Engineer: How does a nanobody grip a surface crowded with carboxylates, where a helix lies beside a strand and few side chains are hydrophobic? Polar groups that give up water need new partners. The target is an HMA domain-containing protein from Corynebacterium.

Target sequence: MTKNYSISGPSTEAAVDSLVDEVQLVRGIHTVDVDLENGRLTVSGEDFSGEEILQAIATAGYTLTNE

Starting nanobody: QVQLQESGGGLVQPGSSLRLSCAASGFTFSHYYMHWVRQAPGKGPEWVSIIDQRGGNTNYATSVKGRFSISRDNPSKTLYLQMNSLRPEDSAVYYCARSRSIDGPGYDDGSGFHYRGQGTQVTVSS

The two are predicted to dock like this:
């Protein structure tokens, strides 16, 4: 299954590495696609928790946006 | 100090096979999609193939589909391209590249690819 998130936050390589690290740790995640130019995080995998993805985003210092 | 080093090219006859390698260092290899791109003399770069972070999903340009196979080994930080049934039109310098997104924002050095090495020459001639 695939889920898209609108996010905002730092664009440095170290910050994006932290975001990818946190999201990749969520059980069931297969791919982590980050496009900050368009404010988009796309994740794919099996049986992963949307709540855990939201927690990973926040832990990495990113916020959800309404777009 | 992102580094990508391509190897495995050569001069071969039509119908031959070659396996290209790309050794990566200076970045967290498993975070990135990886690509192969090629450039023939006097032409712009042509995208060849992409592989996702874990190697589960791949895609290819129509011109190579069914003949080329992309793979990666994350523990050794190495990307591969198996090229079978080579044709003269496959002659080019082959480069590897990385991206954060499947639709990545661009490339380095004005060719549109983000970080690439020196490339490896593949020449297919009778």

Analyst: The structures and binding effects are computed, not measured, and may be mistaken. Numbering is sequential along each chain, and residues are the nanobody's unless marked as the target's.

Engineer: What do p.Ser30Leu in CDR1 and p.Arg100Tyr and p.Ser101Met in CDR3 do together?

Analyst: Predicted affinity falls sharply. Originally, Ser30's backbone hydrogen-bonds to target Gln24, Arg100 forms a salt bridge with target Asp17, and Ser101 bonds to target Asp33. The mutant cannot be placed reliably, so its contacts are unknown.

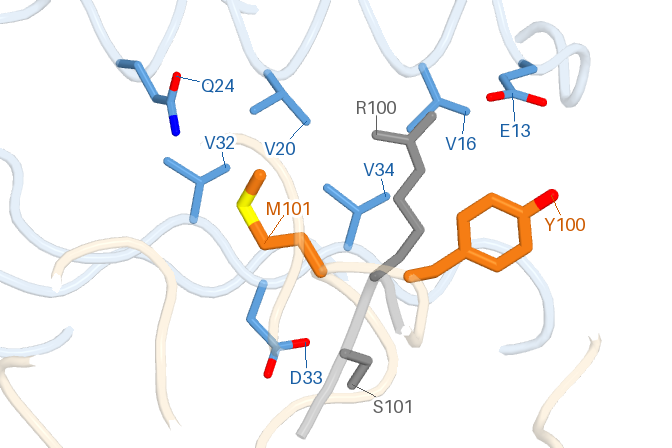
Replacements p.Arg100Tyr and p.Ser101Met overlaid on the earlier pose near target Val16, Asp33 and Val34, with old side chains gray, new ones orange and target residues blue. Dashes in these pictures mark polar contacts in a single prediction; the text goes by what most predictions agree on, which may be fewer bonds.

Engineer: And p.Arg54Thr and p.Asn57Ser in CDR2, with p.Ile102Tyr in CDR3?

Analyst: They are predicted to be strongly deleterious. In the start, Arg54 bonds to target Ile29's backbone and rests against target His30, Asn57 grazes target Thr31, and Ile102's backbone bonds to target Asp33. No dependable pose shows what survives.

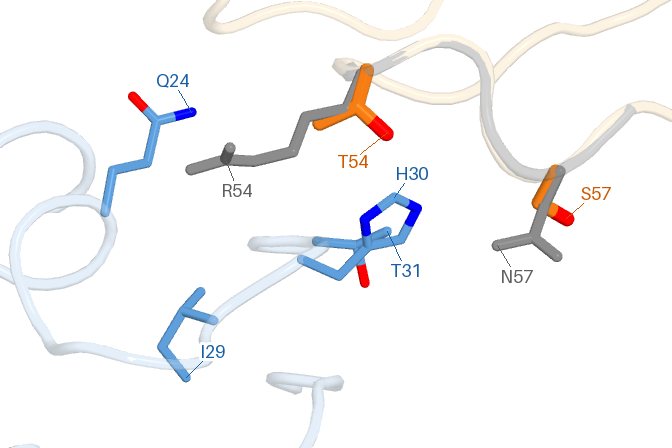
Replacements p.Arg54Thr and p.Asn57Ser overlaid near target Ile29, His30 and Thr31.

Engineer: What about p.Ser30Thr with p.Arg98His in CDR3?

Analyst: Predicted affinity rises, making this the running best. Thr30 keeps the backbone bond to target Gln24, while His98 gives up arginine's salt bridge to target Glu13 and finds no steady partner. These contacts do not explain the gain.

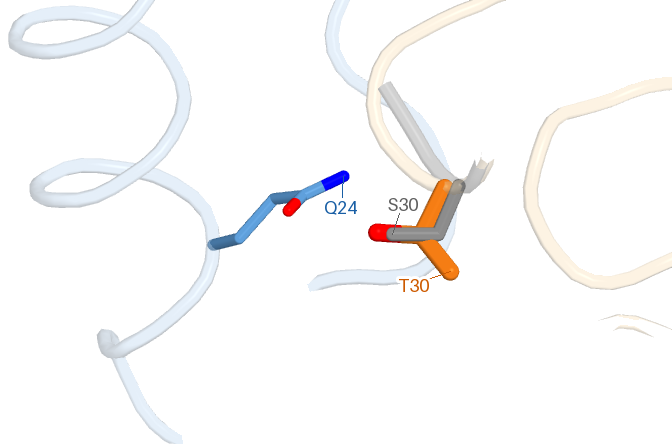
Replacement p.Ser30Thr beside target Gln24.

Engineer: On that background, p.His31Asn?

Analyst: It is predicted to destabilize the complex greatly. His31, in CDR1, bonds to Asp17 and Asp21 on the target helix and lies against target Val20. The smaller asparagine may not span those partners, though its placement is uncertain.

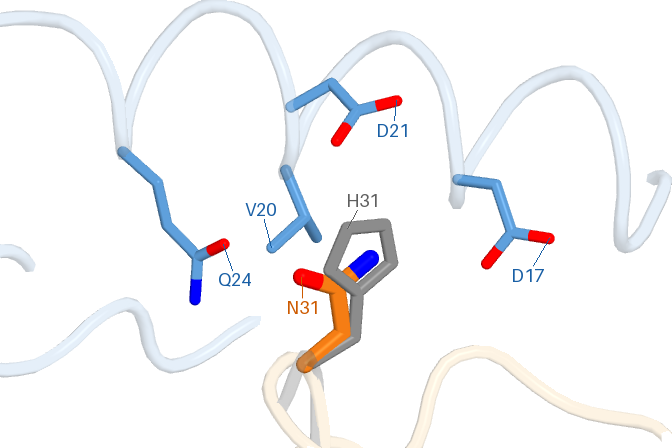
Replacement p.His31Asn overlaid near target Asp17, Val20 and Asp21.

Engineer: How does p.Ser101Pro fare?

Analyst: Predicted affinity drops steeply, and no reliable pose emerges. Serine bonds to Asp33 on the target strand. Proline has neither a hydroxyl nor a backbone NH to donate, and may also distort the loop.

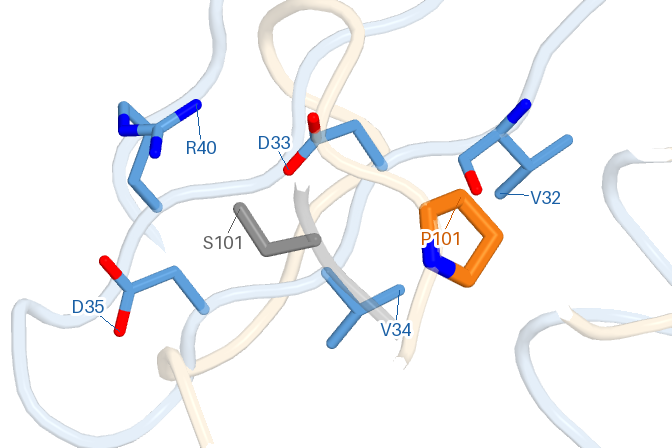
Replacement p.Ser101Pro overlaid near target Asp33, Val34 and Asp35.

Engineer: What about p.Arg54Gln with p.Ser101Tyr?

Analyst: The pair is predicted to be highly deleterious. It removes a positive charge beside target His30 and puts a bulky ring where serine meets target Asp33. Either could matter, and the binding geometry is unresolved.

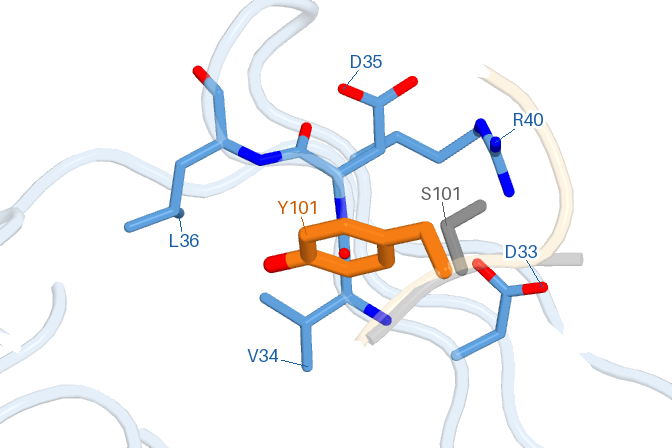
Replacement p.Ser101Tyr overlaid near target Asp33 and Asp35.

Engineer: And p.Thr30Ser, p.His31Asn and p.Arg100Tyr?

Analyst: Predicted affinity falls far below the running best, with no trustworthy pose. Ser30 could keep the backbone bond to target Gln24, but the mutant repeats the costly Asn31 and removes Arg100, which here pairs with both target Glu13 and Asp17.

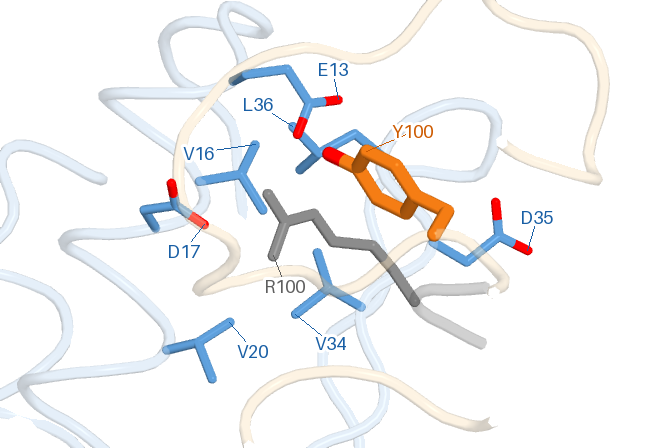
Replacement p.Arg100Tyr overlaid near target Glu13, Val16 and Asp17.

Engineer: What does p.Asp103Ser do in CDR3?

Analyst: It is predicted to be beneficial and joins the running best. Asp103 has no steady contact, whereas Ser103 hydrogen-bonds to target Asp35. A neutral donor probably suits that carboxylate better than another negative charge.

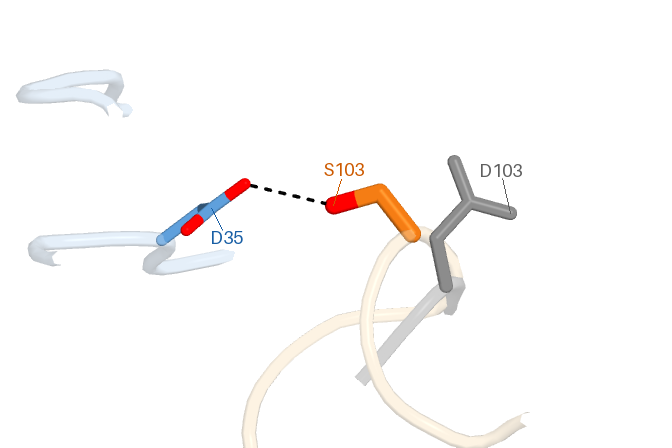
Replacement p.Asp103Ser beside target Asp35.

Engineer: From there, p.Arg100Tyr with p.Ser103Asn?

Analyst: They are predicted to destabilize the complex severely. Tyr100 keeps the backbone bond to target Val34, lies against target Val16, Val20 and Val34, and hydrogen-bonds to target Asp17, but arginine's salt bridges are gone. Asn103 only brushes target Asp35. The extra packing apparently cannot repay these polar losses.

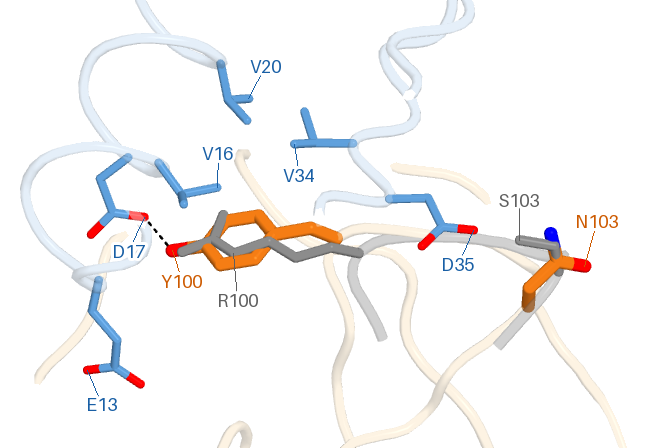
Replacements p.Arg100Tyr and p.Ser103Asn with target Val16, Asp17, Val34 and Asp35.

Engineer: And p.Arg100Ser alone?

Analyst: Predicted affinity falls heavily, isolating the importance of Arg100. The pose is uncertain, but serine presumably lacks both the charge for target Glu13 and Asp17 and the length to reach target Val16.

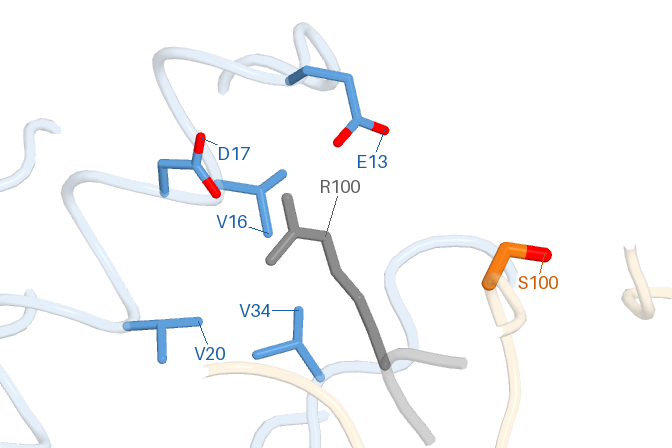
Replacement p.Arg100Ser overlaid near target Glu13, Val16 and Asp17.

Engineer: How about p.His31Asn with p.Arg100His?

Analyst: This mutant is predicted to be strongly deleterious. Asn31 still meets target Val20 and Asp21 but loses target Asp17. His100 retains its contacts with target Val16 and Val34 but forms no salt bridges. Both thus let go of target Asp17, a plausible part of the cost.

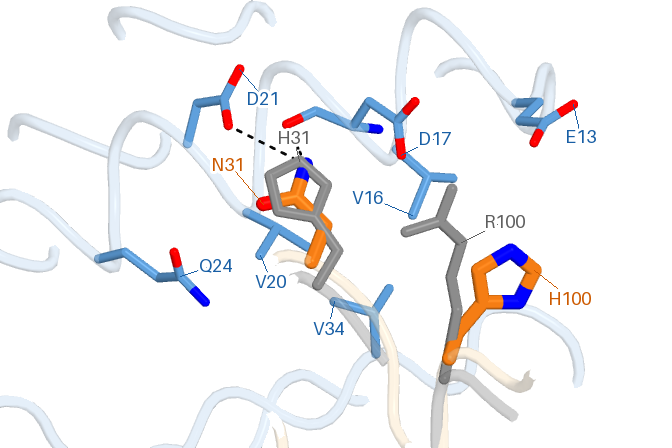
Replacements p.Arg100His and p.His31Asn with target Val16, Asp17, Val20 and Asp21.

Engineer: What of p.Asp52Gly in CDR2, with p.His98Arg and p.Gly110Leu in CDR3?

Analyst: They are predicted to stabilize the complex, and all enter the running best. Arg98 regains its salt bridge to target Glu13. Gly52 loses aspartate's bond to target His30 and only skims target Thr31, against which Tyr33 and Asn57 now settle. Leu110 has no steady target contact. A more positive charge may suit this acidic surface, but no single replacement can take the credit.

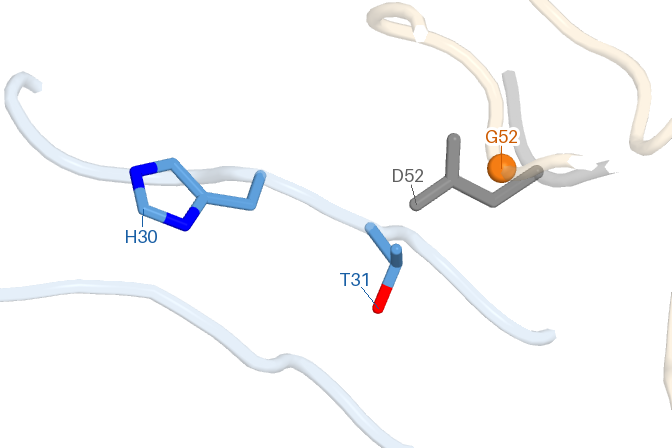
Replacement p.Asp52Gly beside target His30 and Thr31.

Engineer: What does p.Gln53Val do in CDR2?

Analyst: Predicted affinity plunges, leaving no reliable pose. Gln53 bonds to the backbone of target Val32. Valine's short, nonpolar side chain probably leaves that part of the strand without a partner.

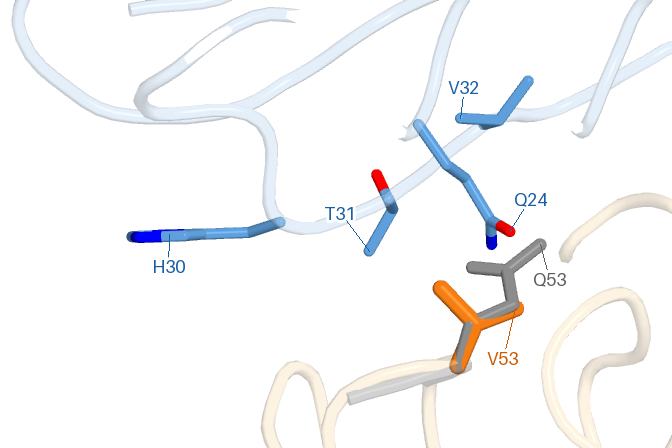
Replacement p.Gln53Val overlaid near target Thr31 and Val32.

Engineer: And p.Arg100Thr with p.Ser103Val?

Analyst: The prediction is a large destabilization. The new contacts are uncertain, but threonine cannot reproduce the salt bridges to target Glu13 and Asp17, and valine has no hydroxyl for target Asp35.

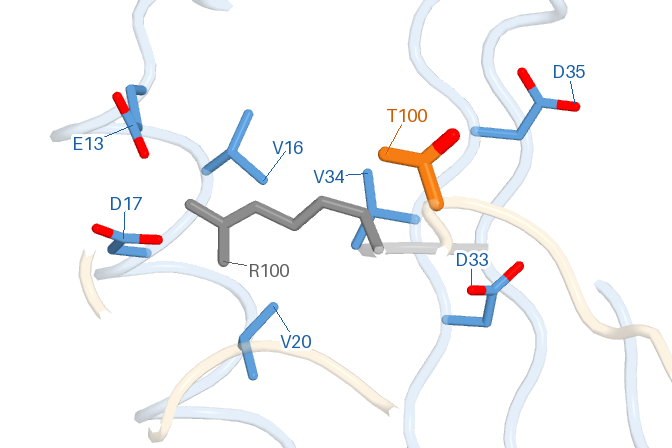
Replacement p.Arg100Thr with target Glu13, Val16 and Asp17.

Engineer: How do p.Tyr32Ser in CDR1 and p.Arg54Glu fare?

Analyst: They are predicted to be very deleterious. Ser32 loses tyrosine's bond to target Glu13. Glu54 bonds to target His30 but gives up arginine's bonds to the backbone of target Gln24 and Ile29, probably because a carboxylate cannot donate to carbonyls. Tyr33 also loses contact with target Thr31.

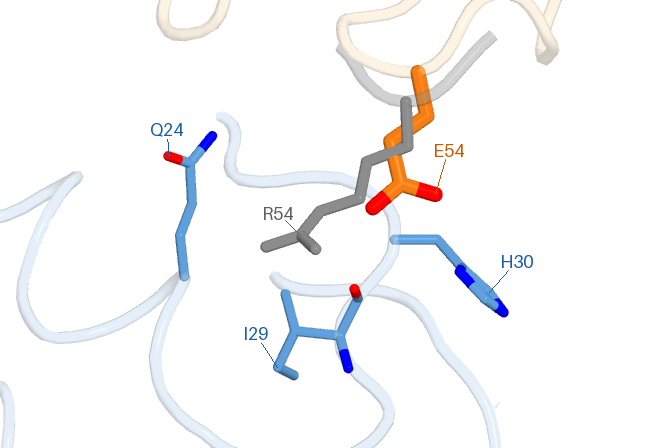
Replacement p.Arg54Glu with target Gln24, Ile29 and His30.

Engineer: What about p.Thr30Asn, p.Tyr32Asp and p.Ser101Gln?

Analyst: Predicted affinity falls sharply, and the mutant has no convincing placement. The old residues bond to target Gln24, Glu13 and Asp33, respectively. Asp32 may repel target Glu13, and Gln101 may be too long for serine's place.

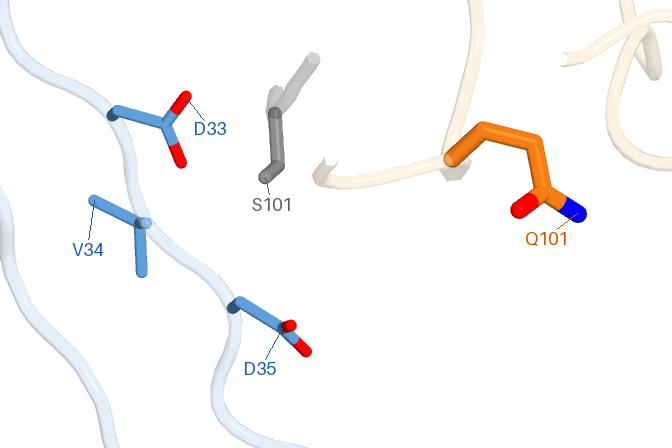
Replacement p.Ser101Gln overlaid near target Asp33, Val34 and Asp35.

Engineer: And p.Ser101Tyr by itself?

Analyst: It is predicted to destabilize the complex greatly, with no dependable pose. Tyrosine keeps a hydroxyl but holds it much farther out, suggesting that the bond to target Asp33 needs a small donor.

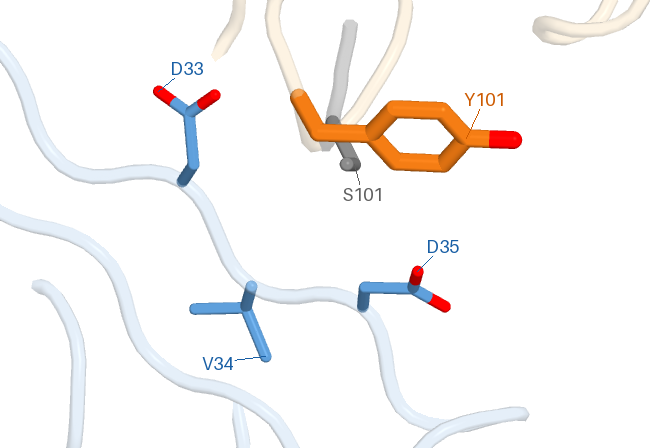
Replacement p.Ser101Tyr overlaid near target Asp33, Val34 and Asp35.

Engineer: What do p.Arg54Lys, p.Arg100Gln and p.Ser103Gly do?

Analyst: Together they are predicted to be severely deleterious. Lys54 keeps the charge but lacks arginine's branched donor group for the target backbone, Gln100 cannot form salt bridges, and Gly103 offers target Asp35 no hydroxyl. Any of these may contribute, and the pose is unresolved.

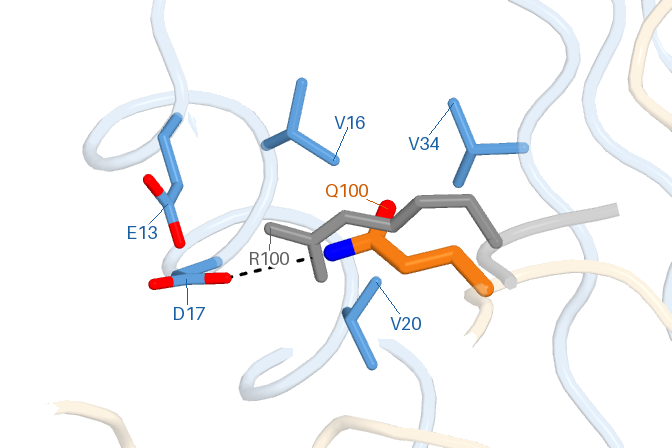
Replacement p.Arg100Gln overlaid near target Glu13, Val16 and Asp17.

Engineer: Which design ranks highest overall?

Analyst: The one carrying p.Ser30Thr, p.Asp52Gly, p.Asp103Ser and p.Gly110Leu, with Arg98 as in the start. Its predicted affinity is far above the start's, and its interface is modelled with confidence.

Final sequence: QVQLQESGGGLVQPGSSLRLSCAASGFTFTHYYMHWVRQAPGKGPEWVSIIGQRGGNTNYATSVKGRFSISRDNPSKTLYLQMNSLRPEDSAVYYCARSRSISGPGYDDLSGFHYRGQGTQVTVSS

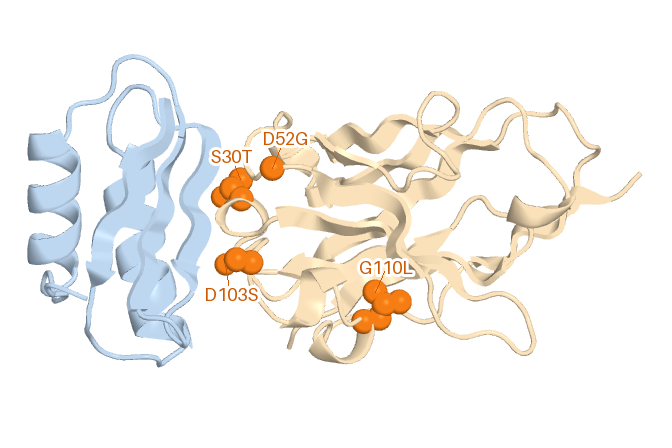
The final complex, with the target pale blue, the nanobody pale orange and side chains that differ from the start as orange spheres.

Engineer: So what does this target want from a binder?

Analyst: The predictions favor positive charge and well-placed hydrogen-bond donors. Along the helix, Arg100 pairs with target Glu13 and Asp17, and His31 spans target Asp17 and Asp21. Along the strand, they favor a long polar Gln53 for target Val32's backbone, and small hydroxyl side chains at 101 and 103 for target Asp33 and Asp35. Tyr33 and Ile102's backbone also engage target Asp33.

Tyr32 and Arg98 meet target Glu13, and Arg54 reaches the target backbone, though these positions change only in combinations. The predictions argue against acidic side chains near the target's carboxylates, bulk or proline at 101, shorter side chains at 31 and 53, and trading Arg100's charge for aromatic packing.